Q: The target is a DUF4913 domain-containing protein from Corynebacterium: MSEPQFPTVYEFVDRLILPMYGATGSRIRSVNWSARWWAHPEAVARLDSLWRRYEYLRVNEPATFLETFLRVHADYHMRQLMSESSVFADCRREDEPTLPLPSDPIKKKETR

The starting nanobody, numbered sequentially along its chain, is: QVQLVESGGGVVQPGRSLRLSCAASGFTDDYDYMGWYRQAPGKQRELVASINNLLGLTNYADSVKGRFTISRDNSKNTMYLQMNSLKPEDTAVYYCARYEPGFYRHGGSYTYWGQGTQVTVSS

The two are predicted to dock like this:
């Protein structure tokens, strides 16, 4: 099998995603993004999934893979991550941690 | 202060098993992406398996899928590589690595590497 172009999701994000979805000048300060993206479960899940899809398409659909990757996969997930409803909307100035949604414990039947 | 120490290498016959361990110390961050790499003489270092601690996502080189299993015990801050059905082509020095975001663009450079442990598969 082919060796991956990006050995890890971290190289993939740093070398492809961040440059590709960046902004110019002062607009970069208003982008909904965190420099600590790797500390947020949603970002890790979406970006790891994008990385695996990129590597698959690159090998299996080499003539057209970038258009398919961008249109079908990357734009969808990046739009979600960078939306005003994303946790990253609160990270523009300084990173804020993702907190899990609350869930009460399920009461268990007594075993003894 | 930061340290990665591999252990568990050795000489085994084809078809046998080994389990490698990578003990990590001095790290202050629970969010990590760790992996096992290997390098045979005259070849480039290659990724064998990786695991993301935050979500437990794993990745494997095609050559080891179904034979090797990466896992992690956070209570011991230790990563494992279970290597079953070993073949002569698995012979290499195995390195554990911990990735720090923003530094991997320096080619083969993962922020922290262990010293390596030799695995030799021969009759």
């Amino acid at each position: 099998m082919s060796e991956p172009q990006f050995p890890t999701v971290y190289e993939f994000v740093d070398r492809l995603i961040l440059p590709m979805y960046g902004a110019t000048g002062s607009r970069i300060r208003s982008v909904n993004w965190s420099a600590r993206w790797w500390a947020h479960p949603e970002a890790v899940a979406r970006l790891d999934s994008l990385w695996r899809r990129y590597e698959y398409l690159r090998v299996n659909e080499p003539a057209t893979f970038l258009e398919t990757f961008l249109r079908v996969h990357a734009d969808y997930h990046m739009r979600q991550l960078m939306s005003e409803s994303s946790v990253f909307a609160d990270c523009r100035r300084e990173d804020e941690p993702t907190l899990p949604l609350p869930s009460d414990p399920i009461k268990k039947k007594e075993t003894r | 202060q930061v340290q990665l120490v591999e252990s568990g290498g050795g000489v085994v016959q084809p078809g046998r098993s080994l389990r490698l361990s990578c003990a990590a110390s001095g790290f202050t961050d629970d969010y990590d992406y760790m992996g096992w790499y290997r390098q045979a003489p005259g070849k480039q270092r290659e990724l064998v398996a990786s695991i993301n601690n935050l979500l437990g996502l794993t990745n494997y080189a095609d050559s080891v899928k179904g034979r090797f299993t990466i896992s992690r015990d956070n209570s011991k801050n230790t990563m494992y590589l279970q290597m079953n059905s070993l073949k002569p082509e698995d012979t290499a020095v195995y390195y554990c690595a911990r990735y720090e975001p923003g530094f991997y663009r320096h080619g083969g450079s993962y922020t922290y590497w262990g010293q390596g442990t030799q695995v030799t598969v021969s009759s």

A: All structures and binding effects here are computed, not measured.

Q: Does Tyr110Ser improve binding, or is it a liability?

A: Neither; it's predicted to be neutral. This CDR3 position makes no steady contact with the target as either tyrosine or serine, so the starting design stays.

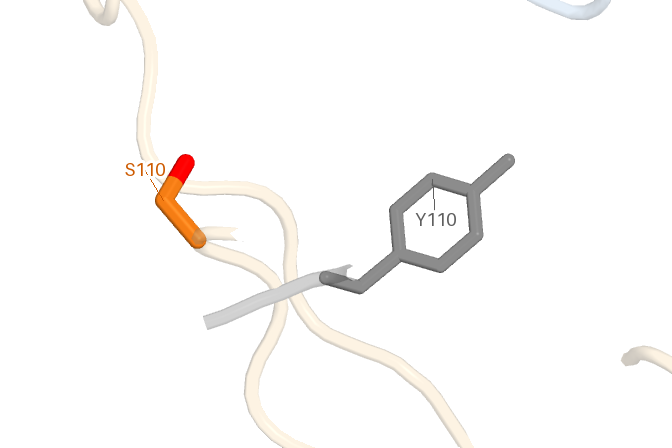
Tyr110Ser has no target residue near enough to draw; close-ups show old side chains in gray, new ones in orange and target residues in blue. Here and below, any dashes link polar atoms that lie close in one sampled model; the text counts only contacts that most of the models share.

Q: Does Tyr99Gln+Phe103Tyr+Tyr104Lys cost us anything in binding?

A: No, it gains predicted binding and becomes the best design so far. In CDR3, Gln99 still lies against target Thr8 and Tyr10, and position 103 remains unengaged. Lys104 only grazes target Asp14, whereas the tyrosine rested on Glu11 and Arg15. The binder shifts, letting its Tyr33 hydrogen-bond to target Asp48. This variant alone can't apportion the credit.

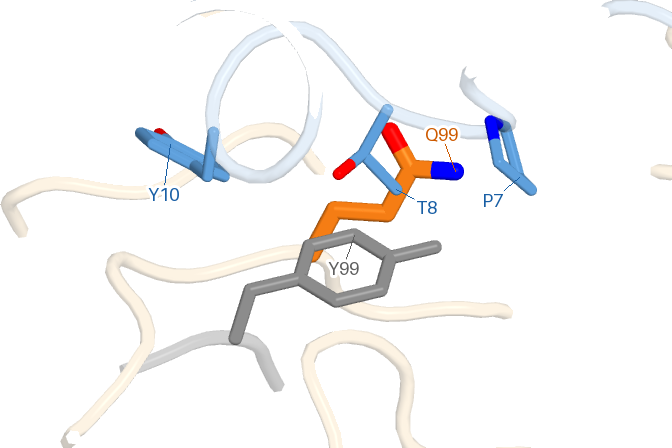
Tyr99Gln beside target Pro7, Thr8 and Tyr10.

Q: I'm tempted to drop Gln99Tyr from the panel. Would that mean missing a better binder?

A: No, drop it; predicted binding declines sharply. Gln99 sits against target Thr8 and Tyr10, but with tyrosine the binder can't be placed reliably. The starting design accommodated tyrosine, so glutamine's advantage seems to depend on the surrounding loop.

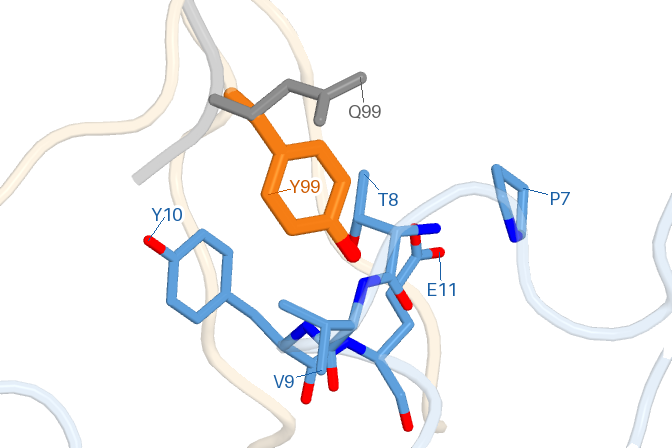
Gln99Tyr laid onto the earlier pose, near target Thr8 and Tyr10.

Q: Judge the Tyr31Phe+Tyr33Trp+Tyr110Glu variant: does binding drop?

A: Yes, predicted binding drops, and the pose shifts. In CDR1, Phe31 preserves contact with target Trp38 and Ala39, but Trp33 loses the hydrogen bond to target Asp48. Binder Tyr110 by now touches target Tyr10 and Glu11 and hydrogen-bonds to Asp14. Glutamate does none of this, perhaps because that acidic patch repels it.

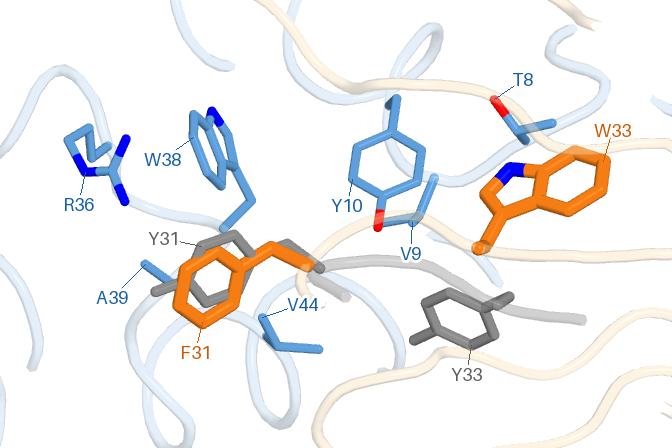
Tyr31Phe and Tyr33Trp near target Thr8, Tyr10, Trp38 and Ala39.

Q: Is Leu54Phe an improvement or a liability?

A: It's predicted to be a severe liability. Leu54 in CDR2 nestles against target Ala39, His40 and Pro41, while the variant has no dependable bound position. A rigid ring may fit poorly at the start of that target helix.

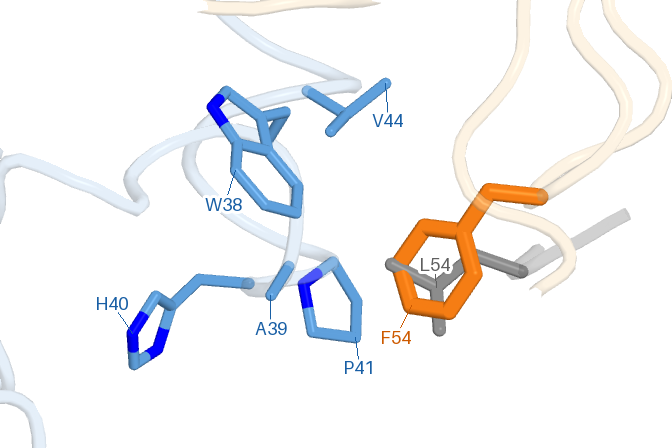
Leu54Phe near target Ala39, His40 and Pro41.

Q: Is there a binding cost to Leu55Phe+Pro101Gly+Lys104Phe?

A: Yes, a large predicted loss. Binder Leu55 covers target Pro41, Val44 and Ala45, binder Pro101 meets target Tyr10 and Trp38, and binder Lys104 brushes target Asp14. Two nonpolar contact sites change at once, and no convincing complex emerges to show which substitution matters.

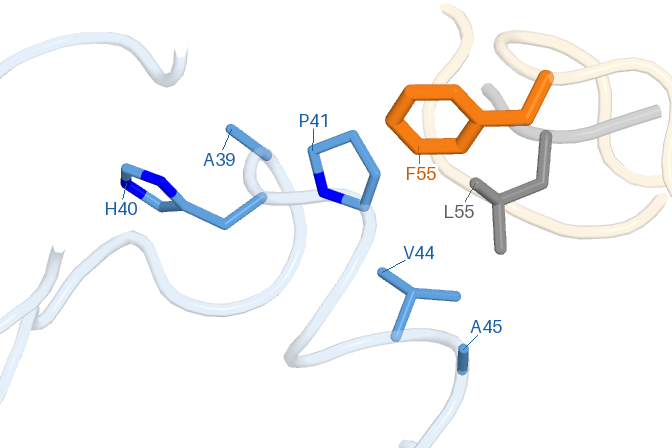
Leu55Phe laid onto the earlier pose, near target Pro41, Val44 and Ala45.

Q: Would dropping Asn52Leu+Lys104Tyr mean missing a better binder?

A: Yes, keep it; it's predicted to bind better and becomes the best design so far. Leu52 in CDR2 settles against target Val44, a nonpolar partner that asparagine hardly reached. The restored Tyr104 spreads over target Tyr10, Glu11, Asp14 and Arg15, with backbone hydrogen bonds to the last two. Binder Asp32 and Thr58 also gain backbone hydrogen bonds, to target Tyr10 and Arg52 respectively. Either substitution, or both, could explain the gain.

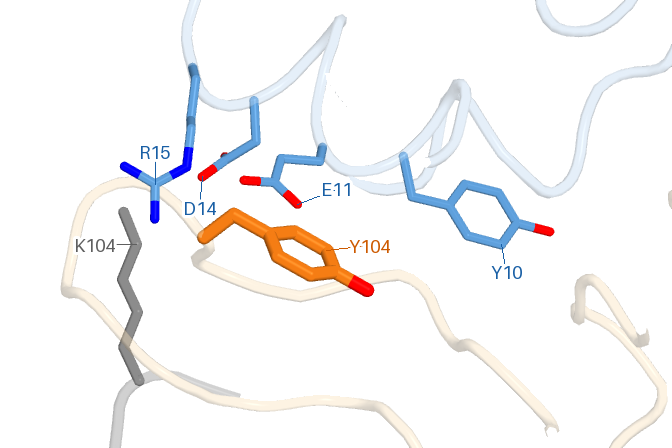
Lys104Tyr beside target Tyr10, Glu11, Asp14 and Arg15.

Q: Judge Thr58Tyr+Tyr104Thr: does binding fall?

A: Yes, modelled binding falls. Binder position 58 keeps its backbone hydrogen bond to target Arg52. The smaller Thr104 still touches target Glu11 and Arg15 but loses Tyr10, Asp14 and both hydrogen bonds, making it the likelier cause.

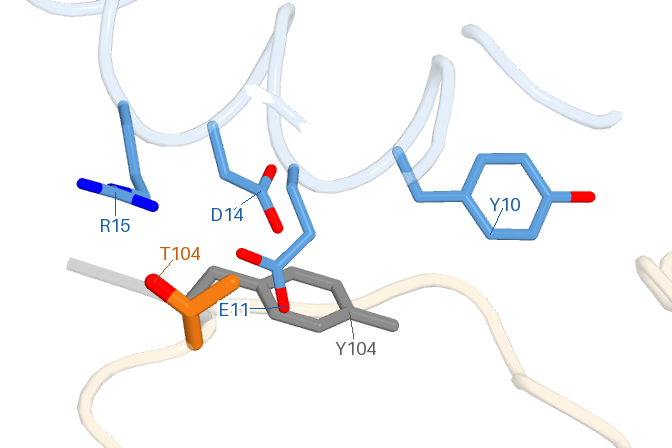
Tyr104Thr beside target Tyr10, Glu11, Asp14 and Arg15.

Q: Does Tyr104Glu help binding or hurt it?

A: It's predicted to hurt. Glutamate retains none of the tyrosine's contacts, and binder Asp32 loses its hydrogen bond to target Tyr10. Removing the ring and putting a negative charge near target Glu11 and Asp14 are both plausible costs.

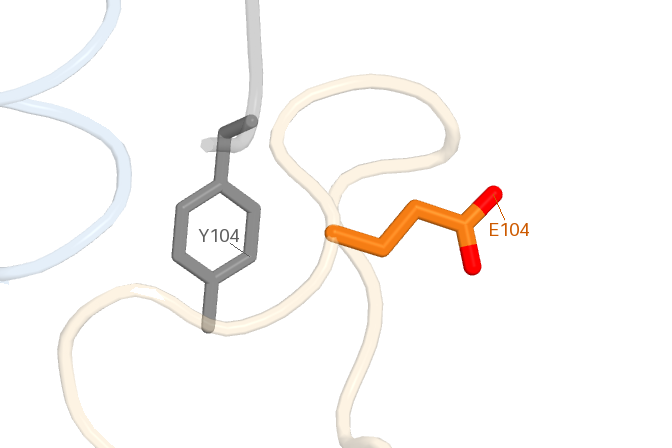
Tyr104Glu, with no target residue near enough to draw.

Q: Does Tyr33Val cost us any binding?

A: No, predicted binding improves, making this the best design so far. Val33 keeps contact with target Thr8 and Tyr10 while giving up Val9 and the hydrogen bond to Asp48. Binder framework residue Asp62 gains a backbone pairing with target Met1, although binder Glu46 approaches the like-charged target Glu3. The compact side chain may let the whole binder seat better.

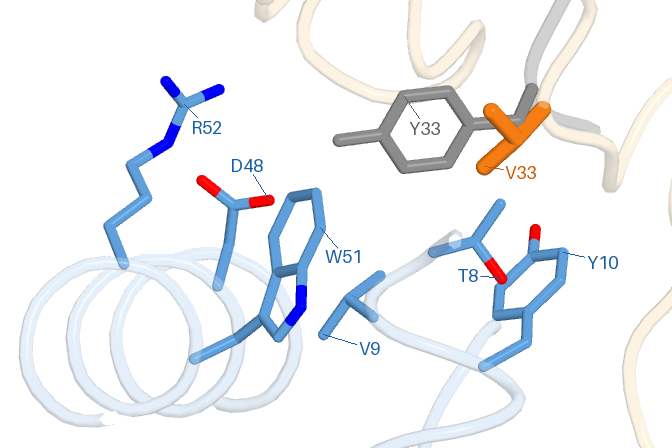
Tyr33Val near target Thr8, Val9, Tyr10 and Asp48.

Q: If I leave out Asp32Ile, am I missing a better binder?

A: No, predicted binding declines steeply. Binder Asp32 has a backbone hydrogen bond to target Tyr10, which isoleucine scarcely touches, and neighbouring Val33 loses target Thr8. A branched, nonpolar side chain may disturb the shape of CDR1.

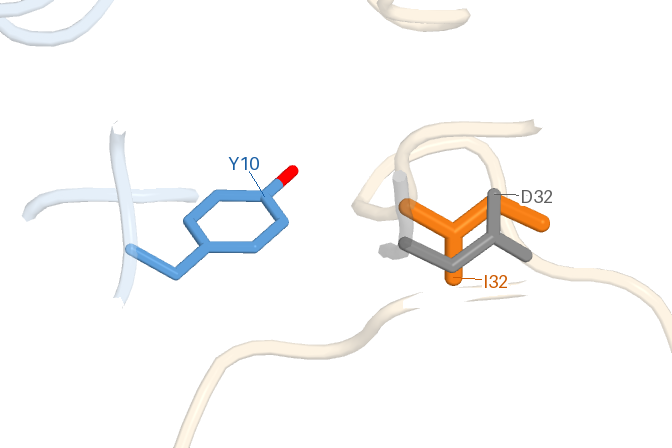
Asp32Ile beside target Tyr10.

Q: Judge Leu54Tyr+Pro101Ala+Tyr103Lys: does binding drop?

A: Yes, computed binding drops. Tyr54 keeps target Val44 and adds Pro41 and a hydrogen bond to the Ala39 backbone, while Ala101 still meets target Tyr10 and Trp38. However, binder residues 103 and 104 each have a backbone hydrogen bond to target Asp14 in the best design so far, and both are lost. That may outweigh the added contacts, though no substitution is isolated.

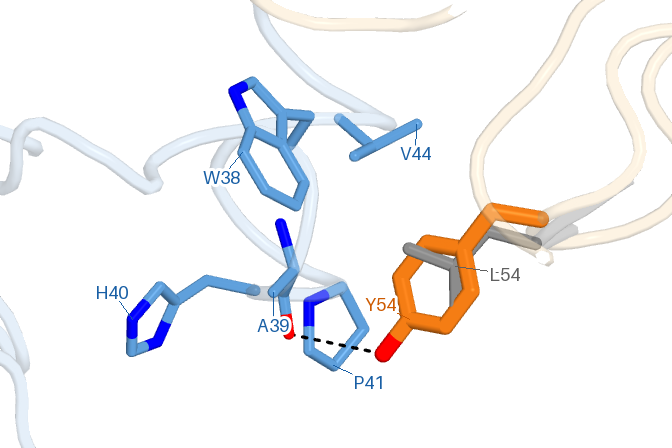
Leu54Tyr near target Ala39, Pro41 and Val44.

Q: Does Tyr31Leu+Asp32Glu+Pro101Leu improve binding, or is it a liability?

A: It's a major predicted liability. The three original residues together engage target Tyr10, Trp38 and Ala39, and the variant finds no reliable placement. Reshaping the contact with those aromatic rings may be responsible, but the individual effects can't be separated.

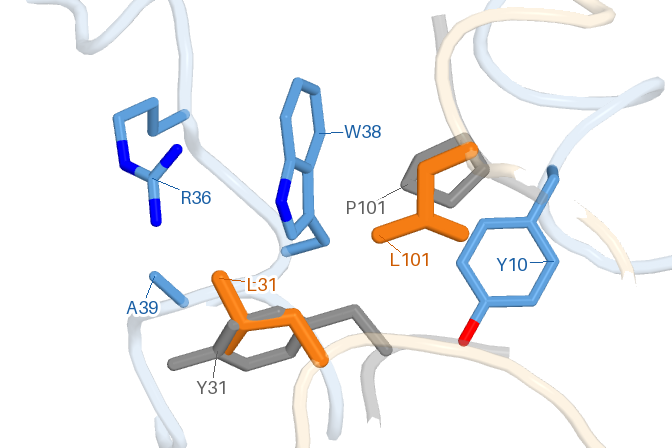
Tyr31Leu and Pro101Leu near target Tyr10, Trp38 and Ala39.

Q: Does Asp32Asn cost us anything?

A: No cost; predicted binding holds, and the design keeps Asp32. Asparagine preserves the backbone hydrogen bond to target Tyr10, suggesting that a small polar shape matters more here than charge.

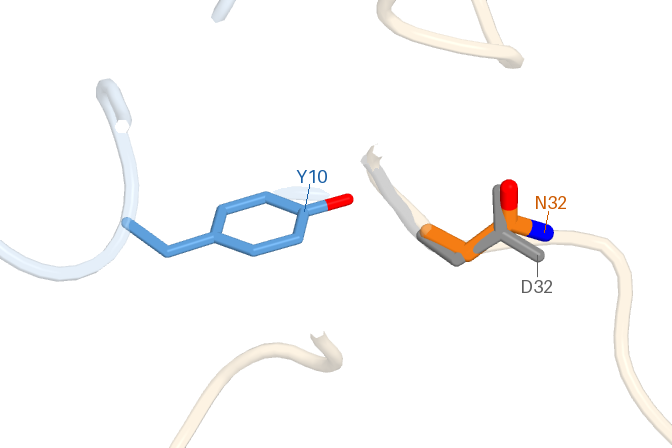
Asp32Asn beside target Tyr10.

Q: Would skipping Val33Trp mean missing a better binder?

A: No, it's expected to bind far worse. Tryptophan touches target Thr8 and Tyr10 just as valine does, but binder Asn59 and Asp62 lose their hold on target Met1. Bulk here seems to compromise contacts farther away.

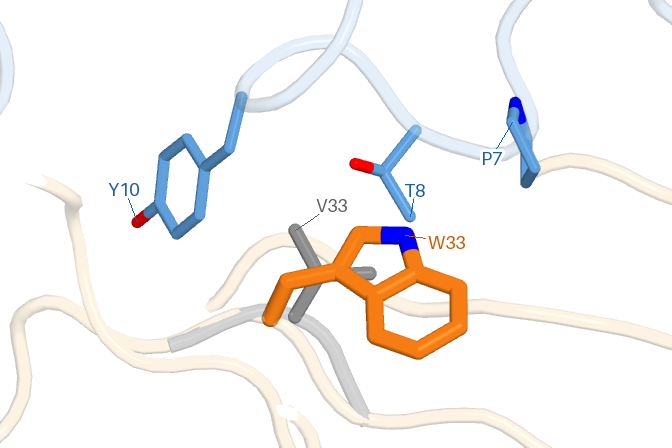
Val33Trp beside target Pro7, Thr8 and Tyr10.

Q: Judge Gln99Phe+Glu100Ser: does binding fall?

A: No, predicted binding holds steady, so the pair isn't carried forward. Binder position 99 still rests on target Thr8, and position 100 still only skims target Tyr10. Binder Tyr103 gains hydrogen bonds to target Thr8 and Glu11, possibly offsetting the one binder Tyr104 loses to target Asp14. In this setting, position 99 tolerates a ring.

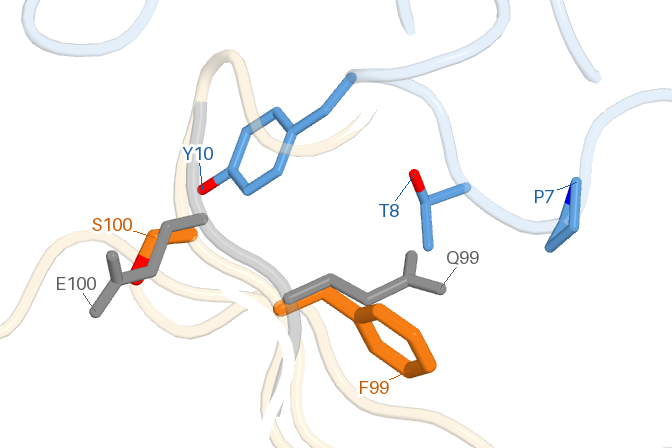
Gln99Phe+Glu100Ser near target Pro7, Thr8 and Tyr10.

Q: Is Leu57His an improvement or a liability?

A: It's a predicted liability. Leu57 in CDR2 leans against target Asp48, and histidine hydrogen-bonds to it instead. The contacts don't clearly explain the decline, though binder Asn59 does lose target Met1.

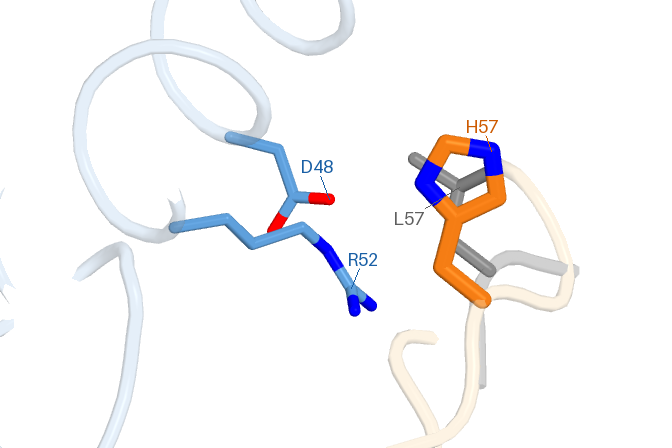
Leu57His beside target Asp48 and Arg52.

Q: Does Pro101Gly cost us any binding?

A: Yes, the predicted loss is large. Binder Pro101 fits against target Tyr10 and Trp38, which glycine hardly reaches, and backbone hydrogen bonds to target Met1 and Asp14 are lost elsewhere. Proline probably supplies both a nonpolar surface and stiffness in CDR3.

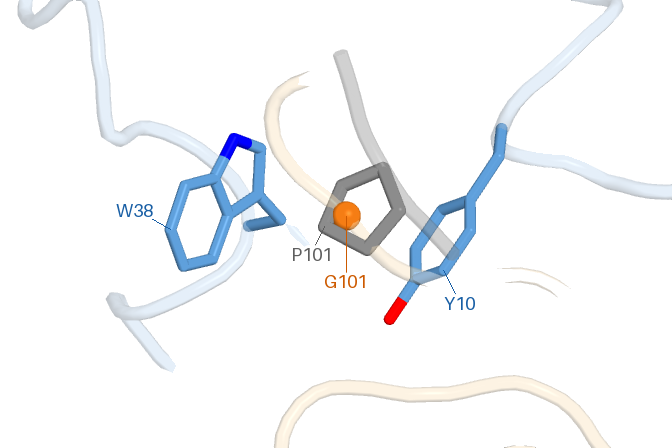
Pro101Gly beside target Tyr10 and Trp38.

Q: Which design is best overall?

A: The one carrying Tyr33Val+Asn52Leu+Tyr99Gln+Phe103Tyr, which has a confidently modelled interface and is predicted to bind far better than the start: QVQLVESGGGVVQPGRSLRLSCAASGFTDDYDVMGWYRQAPGKQRELVASILNLLGLTNYADSVKGRFTISRDNSKNTMYLQMNSLKPEDTAVYYCARQEPGYYRHGGSYTYWGQGTQVTVSS

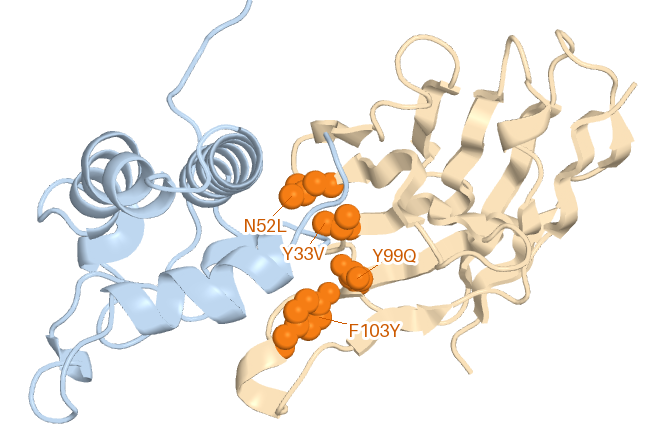
The final complex, with the target pale blue, the binder pale orange and side chains that differ from the start as orange spheres.

Q: What does this target want from a binder?

A: Around target Thr8, Tyr10 and Trp38, the predictions favor a compact Val33, a rigid Pro101 and a small polar aspartate or asparagine at binder position 32, alongside the aromatic Tyr31. Glutamine suits binder position 99, though that preference depends on context.

Along the target helix from Pro41 to Asp48, they favor leucines at binder positions 52, 54, 55 and 57, with single-substitution evidence only for 54 and 57. Near target Asp14, they favor binder tyrosines at 104 and, less certainly, 103. The binder's Tyr60 and Asp62 add backbone bonds to target Met1.

In the binder, the predictions argue against tryptophan at 33, isoleucine at 32, phenylalanine at 54, histidine at 57, glycine at 101 and glutamate at 104, beside the target's acidic patch.